Target, an ASCH domain-containing protein from candidate-phyla bacteria: MKTTFNVQEPYRSQLLRGEKSIEGRLNKGKFSNLMPGDKIELENTGQIFLVERIAHYKNFQTMLQQEDISKIIPGISKIEEGITLYHQFYTPVQEKEYGVLAIHLKKEE

Starting binder, a 115-residue nanobody: QVQLQESGGGLVQPGGSLRLSCAASGSTSSISAMGWYRQPPGKQREWVATITRYGITHYADSVKGRFAISRDNAKNTVYLQMNDLKPEDTAVYYCNAYYDDEVSWGQGTQVTVSS

The site combines a target loop (Thr4 to Glu9), the helical Pro10 and Tyr11, a patch formed by Arg25, Lys30 and Phe31, and a helix spanning Thr84 to Phe89. The binder's CDR1 and CDR2 face that helix, while CDR3 reaches the loop and the patch. Framework residues Tyr37 and Trp47 lie against the target's Glu9. Numbering is sequential along each chain and follows no antibody scheme.

All structures and binding outcomes here are computed, not measured. Each round modifies the baseline, the best design up to that point.

## Round 1: Asp101Glu

The Asp101Glu variant's predicted affinity is far lower than the baseline's. In CDR3, Asp101 forms salt bridges with the target's Arg25 and Lys30, hydrogen-bonds to Asn6 and rests against Phe31. The variant cannot be placed reliably on the target. Glutamate keeps the charge but adds a methylene, so this network probably depends on exact reach.

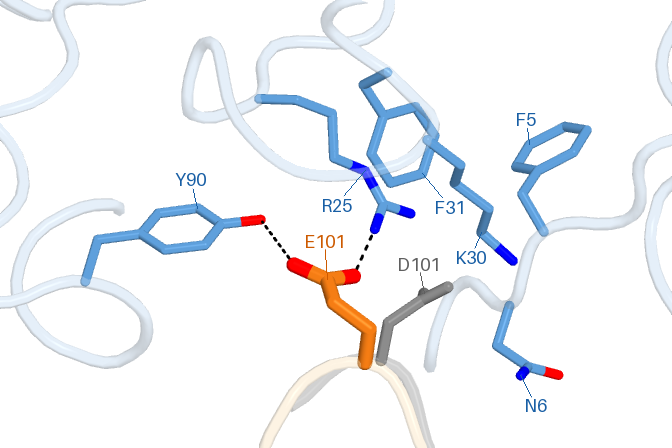
Asp101Glu near target Asn6, Arg25, Lys30 and Phe31, with the old side chain gray, the new one orange and target residues blue. In every panel, a dashed line is a polar contact in that particular model; the text goes by what most predictions agree on, which may be fewer bonds.

## Round 2: Ala33Val/Ile56Gln

The Ala33Val/Ile56Gln variant is predicted to be a much weaker binder than the baseline. Ala33 in CDR1 grazes the target's Gln8 and Phe89, and Ile56 in CDR2 lies against Leu85 and Gln88. No dependable complex emerges. Valine may crowd a tight space, or glutamine may spoil a hydrophobic contact, but the two effects cannot be separated.

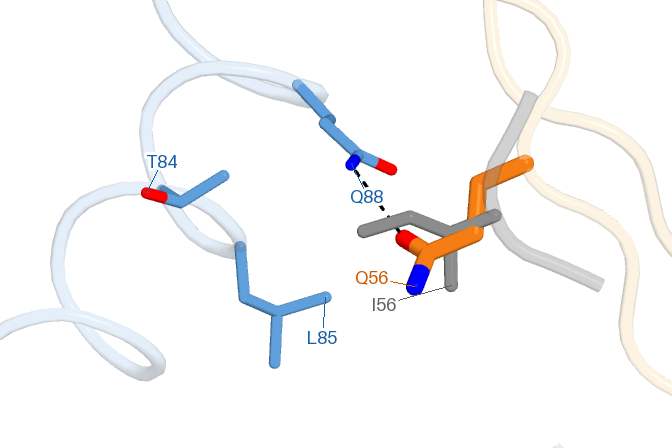
Ile56Gln beside target Thr84, Leu85 and Gln88.

## Round 3: Val103Glu

Val103Glu yields a binder predicted to be about equivalent to the baseline. In CDR3, Val103 touches the target's Asn6. Glutamate keeps that contact and adds a hydrogen bond to it, while the backbone of the binder's Asp101 loses its own bond to Asn6. The gain and loss may cancel, and the swap is not kept.

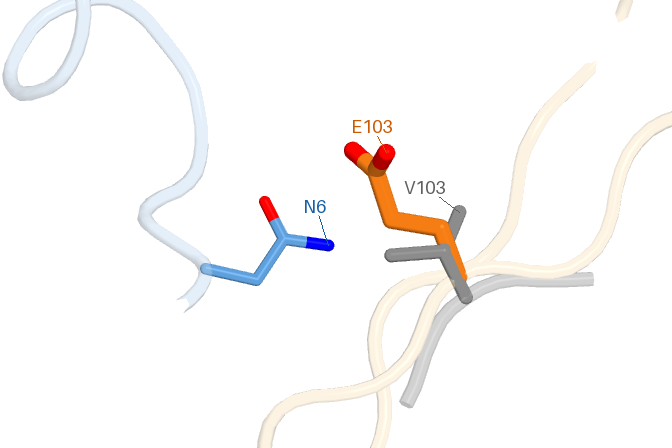
Val103Glu beside target Asn6.

## Round 4: Thr50His/Gly55His

The binder is changed by Thr50His/Gly55His, and a large impairment of binding is predicted. Both CDR2 residues make only marginal contact, Thr50 with the target's Gln8 and Glu9, and Gly55 with Gln88. The variant's position on the target is uncertain. Either ring could be too bulky, and losing glycine may also strain the loop.

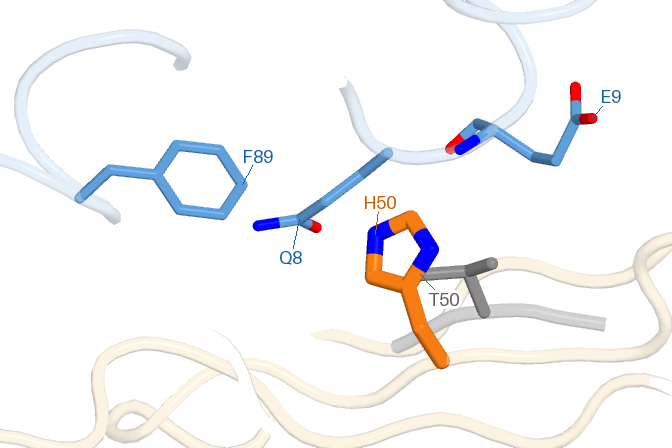
Thr50His near target Gln8, Glu9 and Phe89.

## Round 5: Ser32Ile/Tyr98Arg

With Ser32Ile/Tyr98Arg, computed affinity falls far below the baseline's. Ser32 in CDR1 touches the target's Phe89. Tyr98 in CDR3 lies along Val7 and Gln8 and hydrogen-bonds to the Val7 backbone. The variant has no trustworthy binding geometry. Trading a flat ring for a flexible cation may remove support for the target loop, although isoleucine could also be responsible.

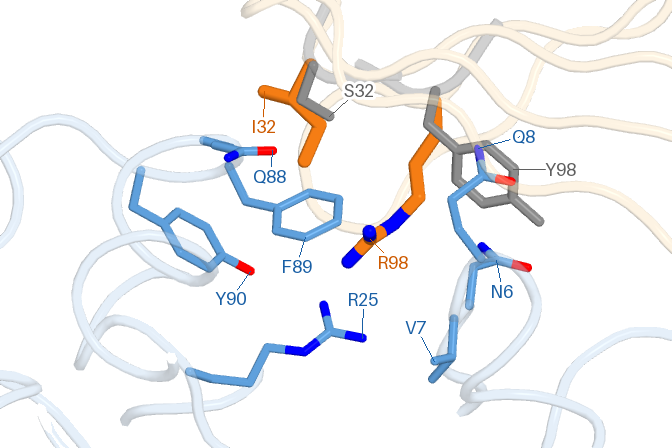
Ser32Ile/Tyr98Arg with target Asn6, Val7, Gln8, Arg25, Gln88 and Phe89.

## Round 6: Tyr54Asn

The Tyr54Asn variant is expected to bind much more weakly than the baseline. Tyr54 in CDR2 leans on the target's Gln88 and hydrogen-bonds to it through its own backbone. Asparagine could in principle keep that bond, yet the variant docks without confidence. The ring probably matters, by covering Gln88 or shaping the loop.

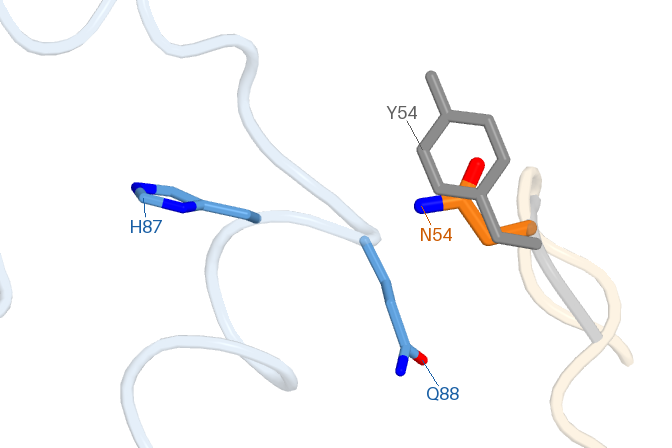
Tyr54Asn beside target His87 and Gln88.

## Round 7: His58Asp

His58Asp yields a far looser binder in the prediction. His58 in CDR2 sits against the target's Pro10, and the variant has no well-defined bound arrangement. A short, charged side chain is probably a poor cover for the nonpolar proline ring.

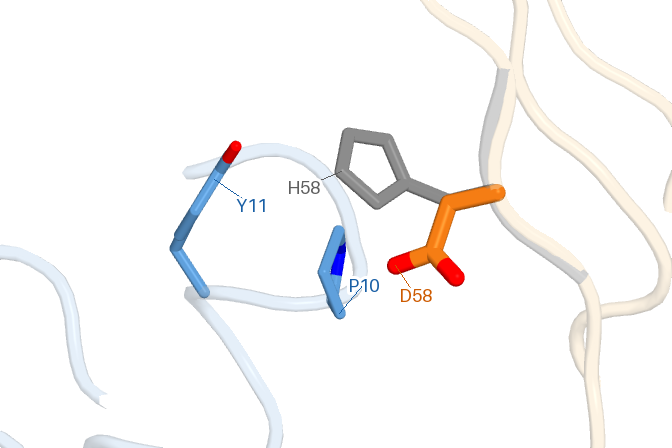
His58Asp, laid onto the baseline's pose, beside target Pro10 and Tyr11.

## Round 8: Tyr98Asp

The swap is Tyr98Asp, and the computed result is a severe loss of binding. Tyrosine's contacts with the target's Val7 and Gln8 give way to an unreliable model of the complex. Aspartate lacks the ring's surface and cannot donate a hydrogen bond to a backbone carbonyl. This lone swap suggests that tyrosine matters, as round 5 allows.

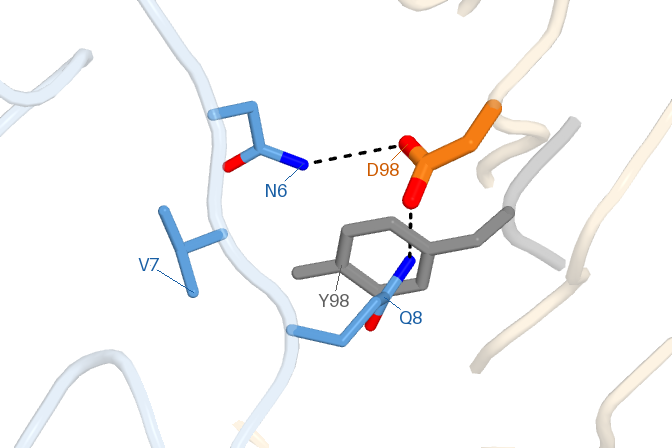
Tyr98Asp beside target Asn6, Val7 and Gln8.

## Round 9: Thr50Tyr

The Thr50Tyr variant's modelled affinity is lower than the baseline's. Thr50 only brushes the target's Gln8 and Glu9, but a larger side chain leaves the binding mode unresolved. Light contact evidently need not mean spare room, and the ring may obstruct the target loop.

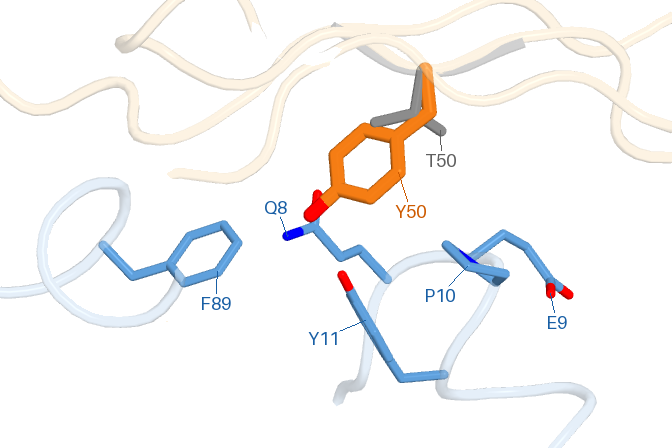
Thr50Tyr, laid onto the baseline's pose, near target Gln8, Glu9, Pro10 and Tyr11.

## Round 10: Ser32Thr/Met34Phe

The Ser32Thr/Met34Phe variant is predicted to be a stronger binder than the baseline. In CDR1, threonine keeps serine's contact with the target's Phe89, while neither methionine nor phenylalanine at 34 touches the target consistently. The binder's Arg53 loses a hydrogen bond to the Gln88 backbone. These contacts do not explain the gain. The added methyl may fit Phe89 better, or Phe34 may brace the binder internally. Both swaps enter the baseline.

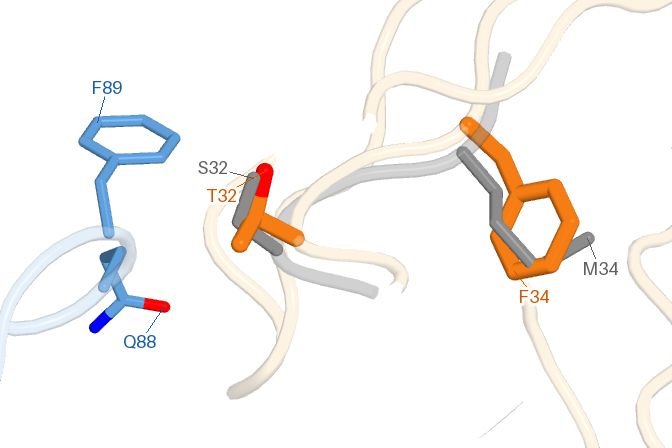
Ser32Thr/Met34Phe near target Gln88 and Phe89.

## Round 11: Thr50Lys/Arg53Phe

Thr50Lys/Arg53Phe yields a binder expected to be much looser than the baseline. Thr50 now hydrogen-bonds to the backbone of the target's Glu9, while Arg53 in CDR2 only skims Gln88. No credible docking is found for the variant. Lysine removes the hydroxyl and adds length, a plausible cause, but phenylalanine may contribute.

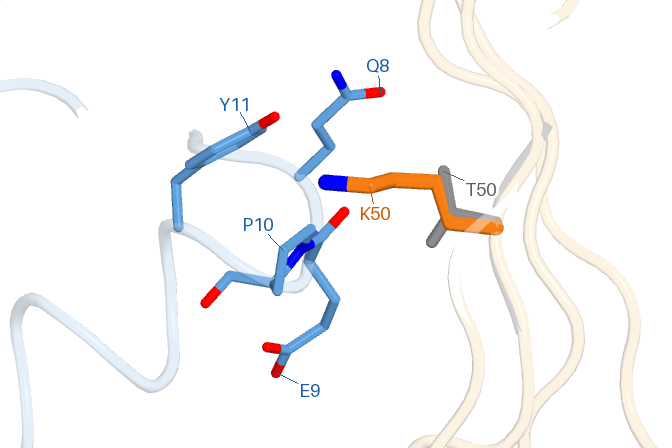
Thr50Lys, laid onto the baseline's pose, near target Gln8, Glu9, Pro10 and Tyr11.

## Round 12: Thr32Asn

The binder receives Thr32Asn, and the predicted consequence is weaker binding. Asparagine still touches the target's Phe89, and the binder's Arg53 regains its bond to the Gln88 backbone. As in round 10, that bond does not track the outcome. Threonine's compact shape may suit the phenyl ring better than a polar amide does.

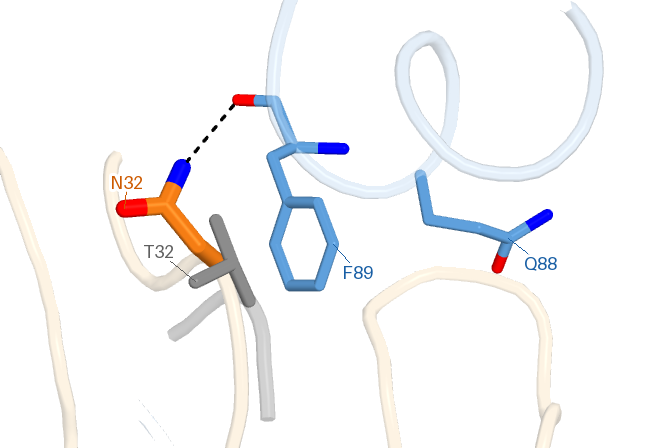
Thr32Asn beside target Gln88 and Phe89.

## Round 13: Thr52Asn

For Thr52Asn, predicted affinity is far below that of the baseline. Thr52 in CDR2 hydrogen-bonds to the target's Gln88 and nestles against both Gln88 and Phe89. The variant cannot be positioned with confidence. Asparagine also forms hydrogen bonds, but it probably cannot match threonine's short reach and nonpolar methyl.

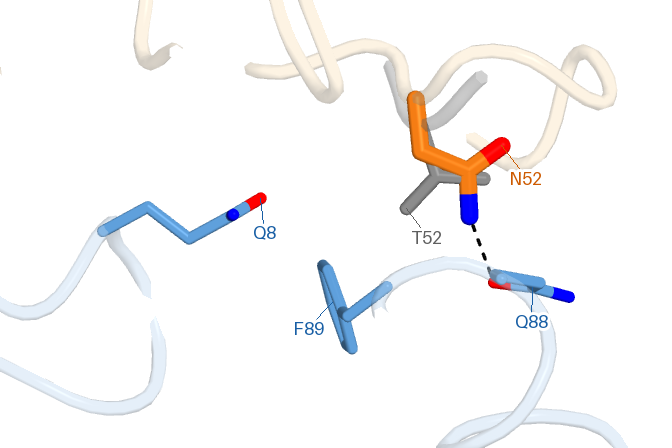
Thr52Asn near target Gln8, Gln88 and Phe89.

## Round 14: His58Phe

The His58Phe variant is a stronger binder than the baseline, as modelled. Both rings lie against the target's Pro10, so the contact partner is unchanged. A more hydrophobic aromatic face probably suits proline better, which also fits the loss with aspartate in round 7. Phe58 is carried forward.

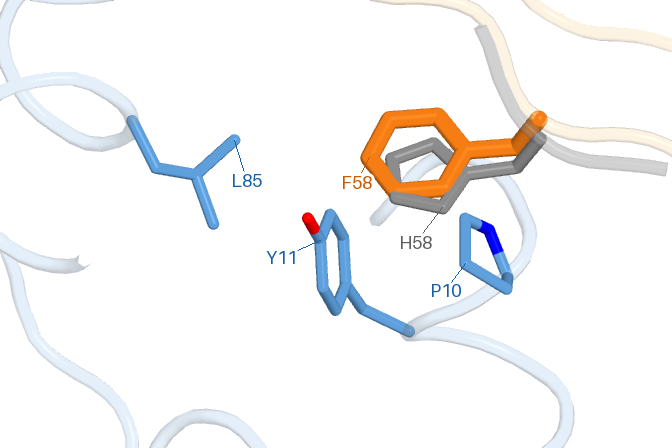
His58Phe beside target Pro10, Tyr11 and Leu85.

## Round 15: Val103Phe

Val103Phe yields a binder predicted to be tighter than the baseline. Valine reaches only the target's Asn6, whereas phenylalanine spans Asn6, Val7 and Gln8. Elsewhere in the binder, Tyr37 gains a hydrogen bond to Gln8, Thr50 settles against Gln8, and Tyr98 reaches Phe89. Broader coverage of the loop, which glutamate did not supply, seems to seat the whole interface more closely. Phe103 joins the baseline.

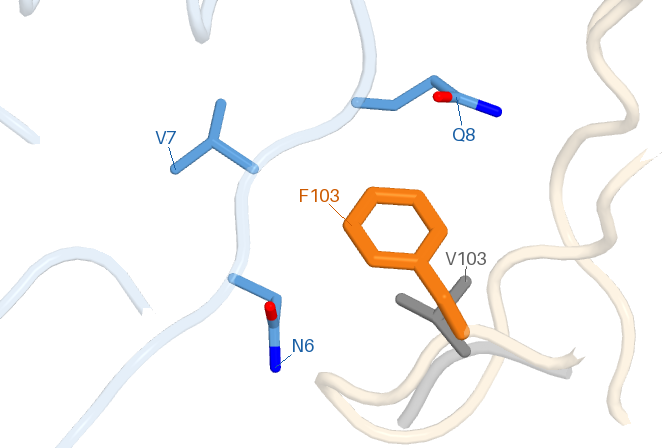
Val103Phe along target Asn6, Val7 and Gln8.

## Round 16: Thr32Ile/Thr50Ala

The binder is changed by Thr32Ile/Thr50Ala, and a large drop in binding is computed. Isoleucine keeps the contact with the target's Phe89. Alanine loses the hydrogen bond to the Glu9 backbone and makes only glancing contact with Gln8 and Glu9. The binder's Tyr37 also loses its bond to Gln8, and Tyr98 its contact with Phe89. The missing hydroxyl at 50 is a likely contributor, but isoleucine's bulk may also disturb the fit.

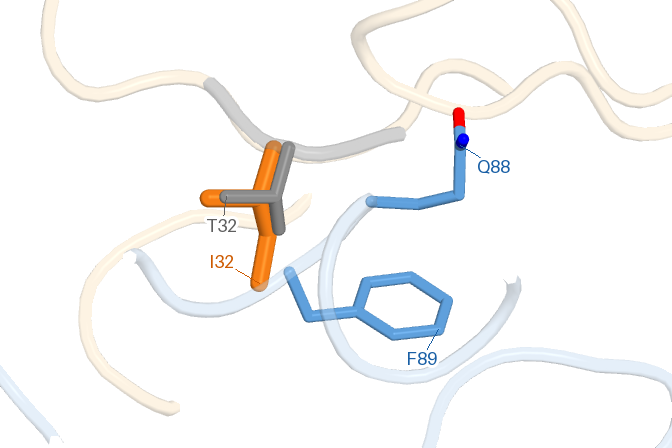
Thr32Ile beside target Gln88 and Phe89.

## The resulting design

The best design is the round 15 variant, which carries Ser32Thr/Met34Phe/His58Phe/Val103Phe. Its interface is modelled with confidence, and it is predicted to bind far better than the starting nanobody.

Final sequence: QVQLQESGGGLVQPGGSLRLSCAASGSTSSITAFGWYRQPPGKQREWVATITRYGITFYADSVKGRFAISRDNAKNTVYLQMNDLKPEDTAVYYCNAYYDDEFSWGQGTQVTVSS

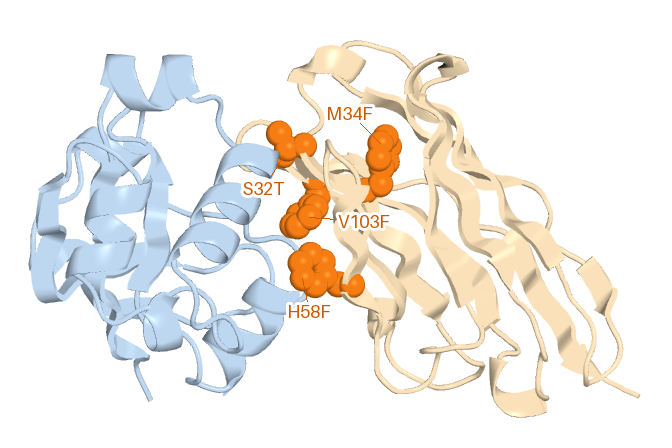
The final complex, with the target pale blue, the binder pale orange and the side chains that differ from the start as orange spheres.

## What the predictions favor

Along the target's loop from Asn6 to Tyr11, the predictions favor aromatic cover. The binder's Phe103 and Tyr98 lie over Asn6 to Gln8, with Tyr98 now hydrogen-bonded to the Asn6 backbone, and Phe58 covers Pro10 and Tyr11. Framework residues Tyr37 and Trp47 support this surface, though neither is varied. The target's Arg25 and Lys30 call for a short acid, Asp101.

Closer-fitting positions appear to need small side chains. Threonine is favored at binder position 50 against the target's Gln8 and Glu9, at 52 against Gln88 and Phe89, and at 32 against Phe89. Tyr54 and Ile56 cover the rest of the helical contact. Phe34 is retained, but its separate contribution is unknown.

The predictions argue against lengthening Asp101, replacing the rings at 58 or 98 with charged residues, putting asparagine at 32, 52 or 54, and enlarging Thr50. An extra hydrogen bond is not enough to improve predicted binding here, and the clearest gains come from aromatic surface at positions already touching the target.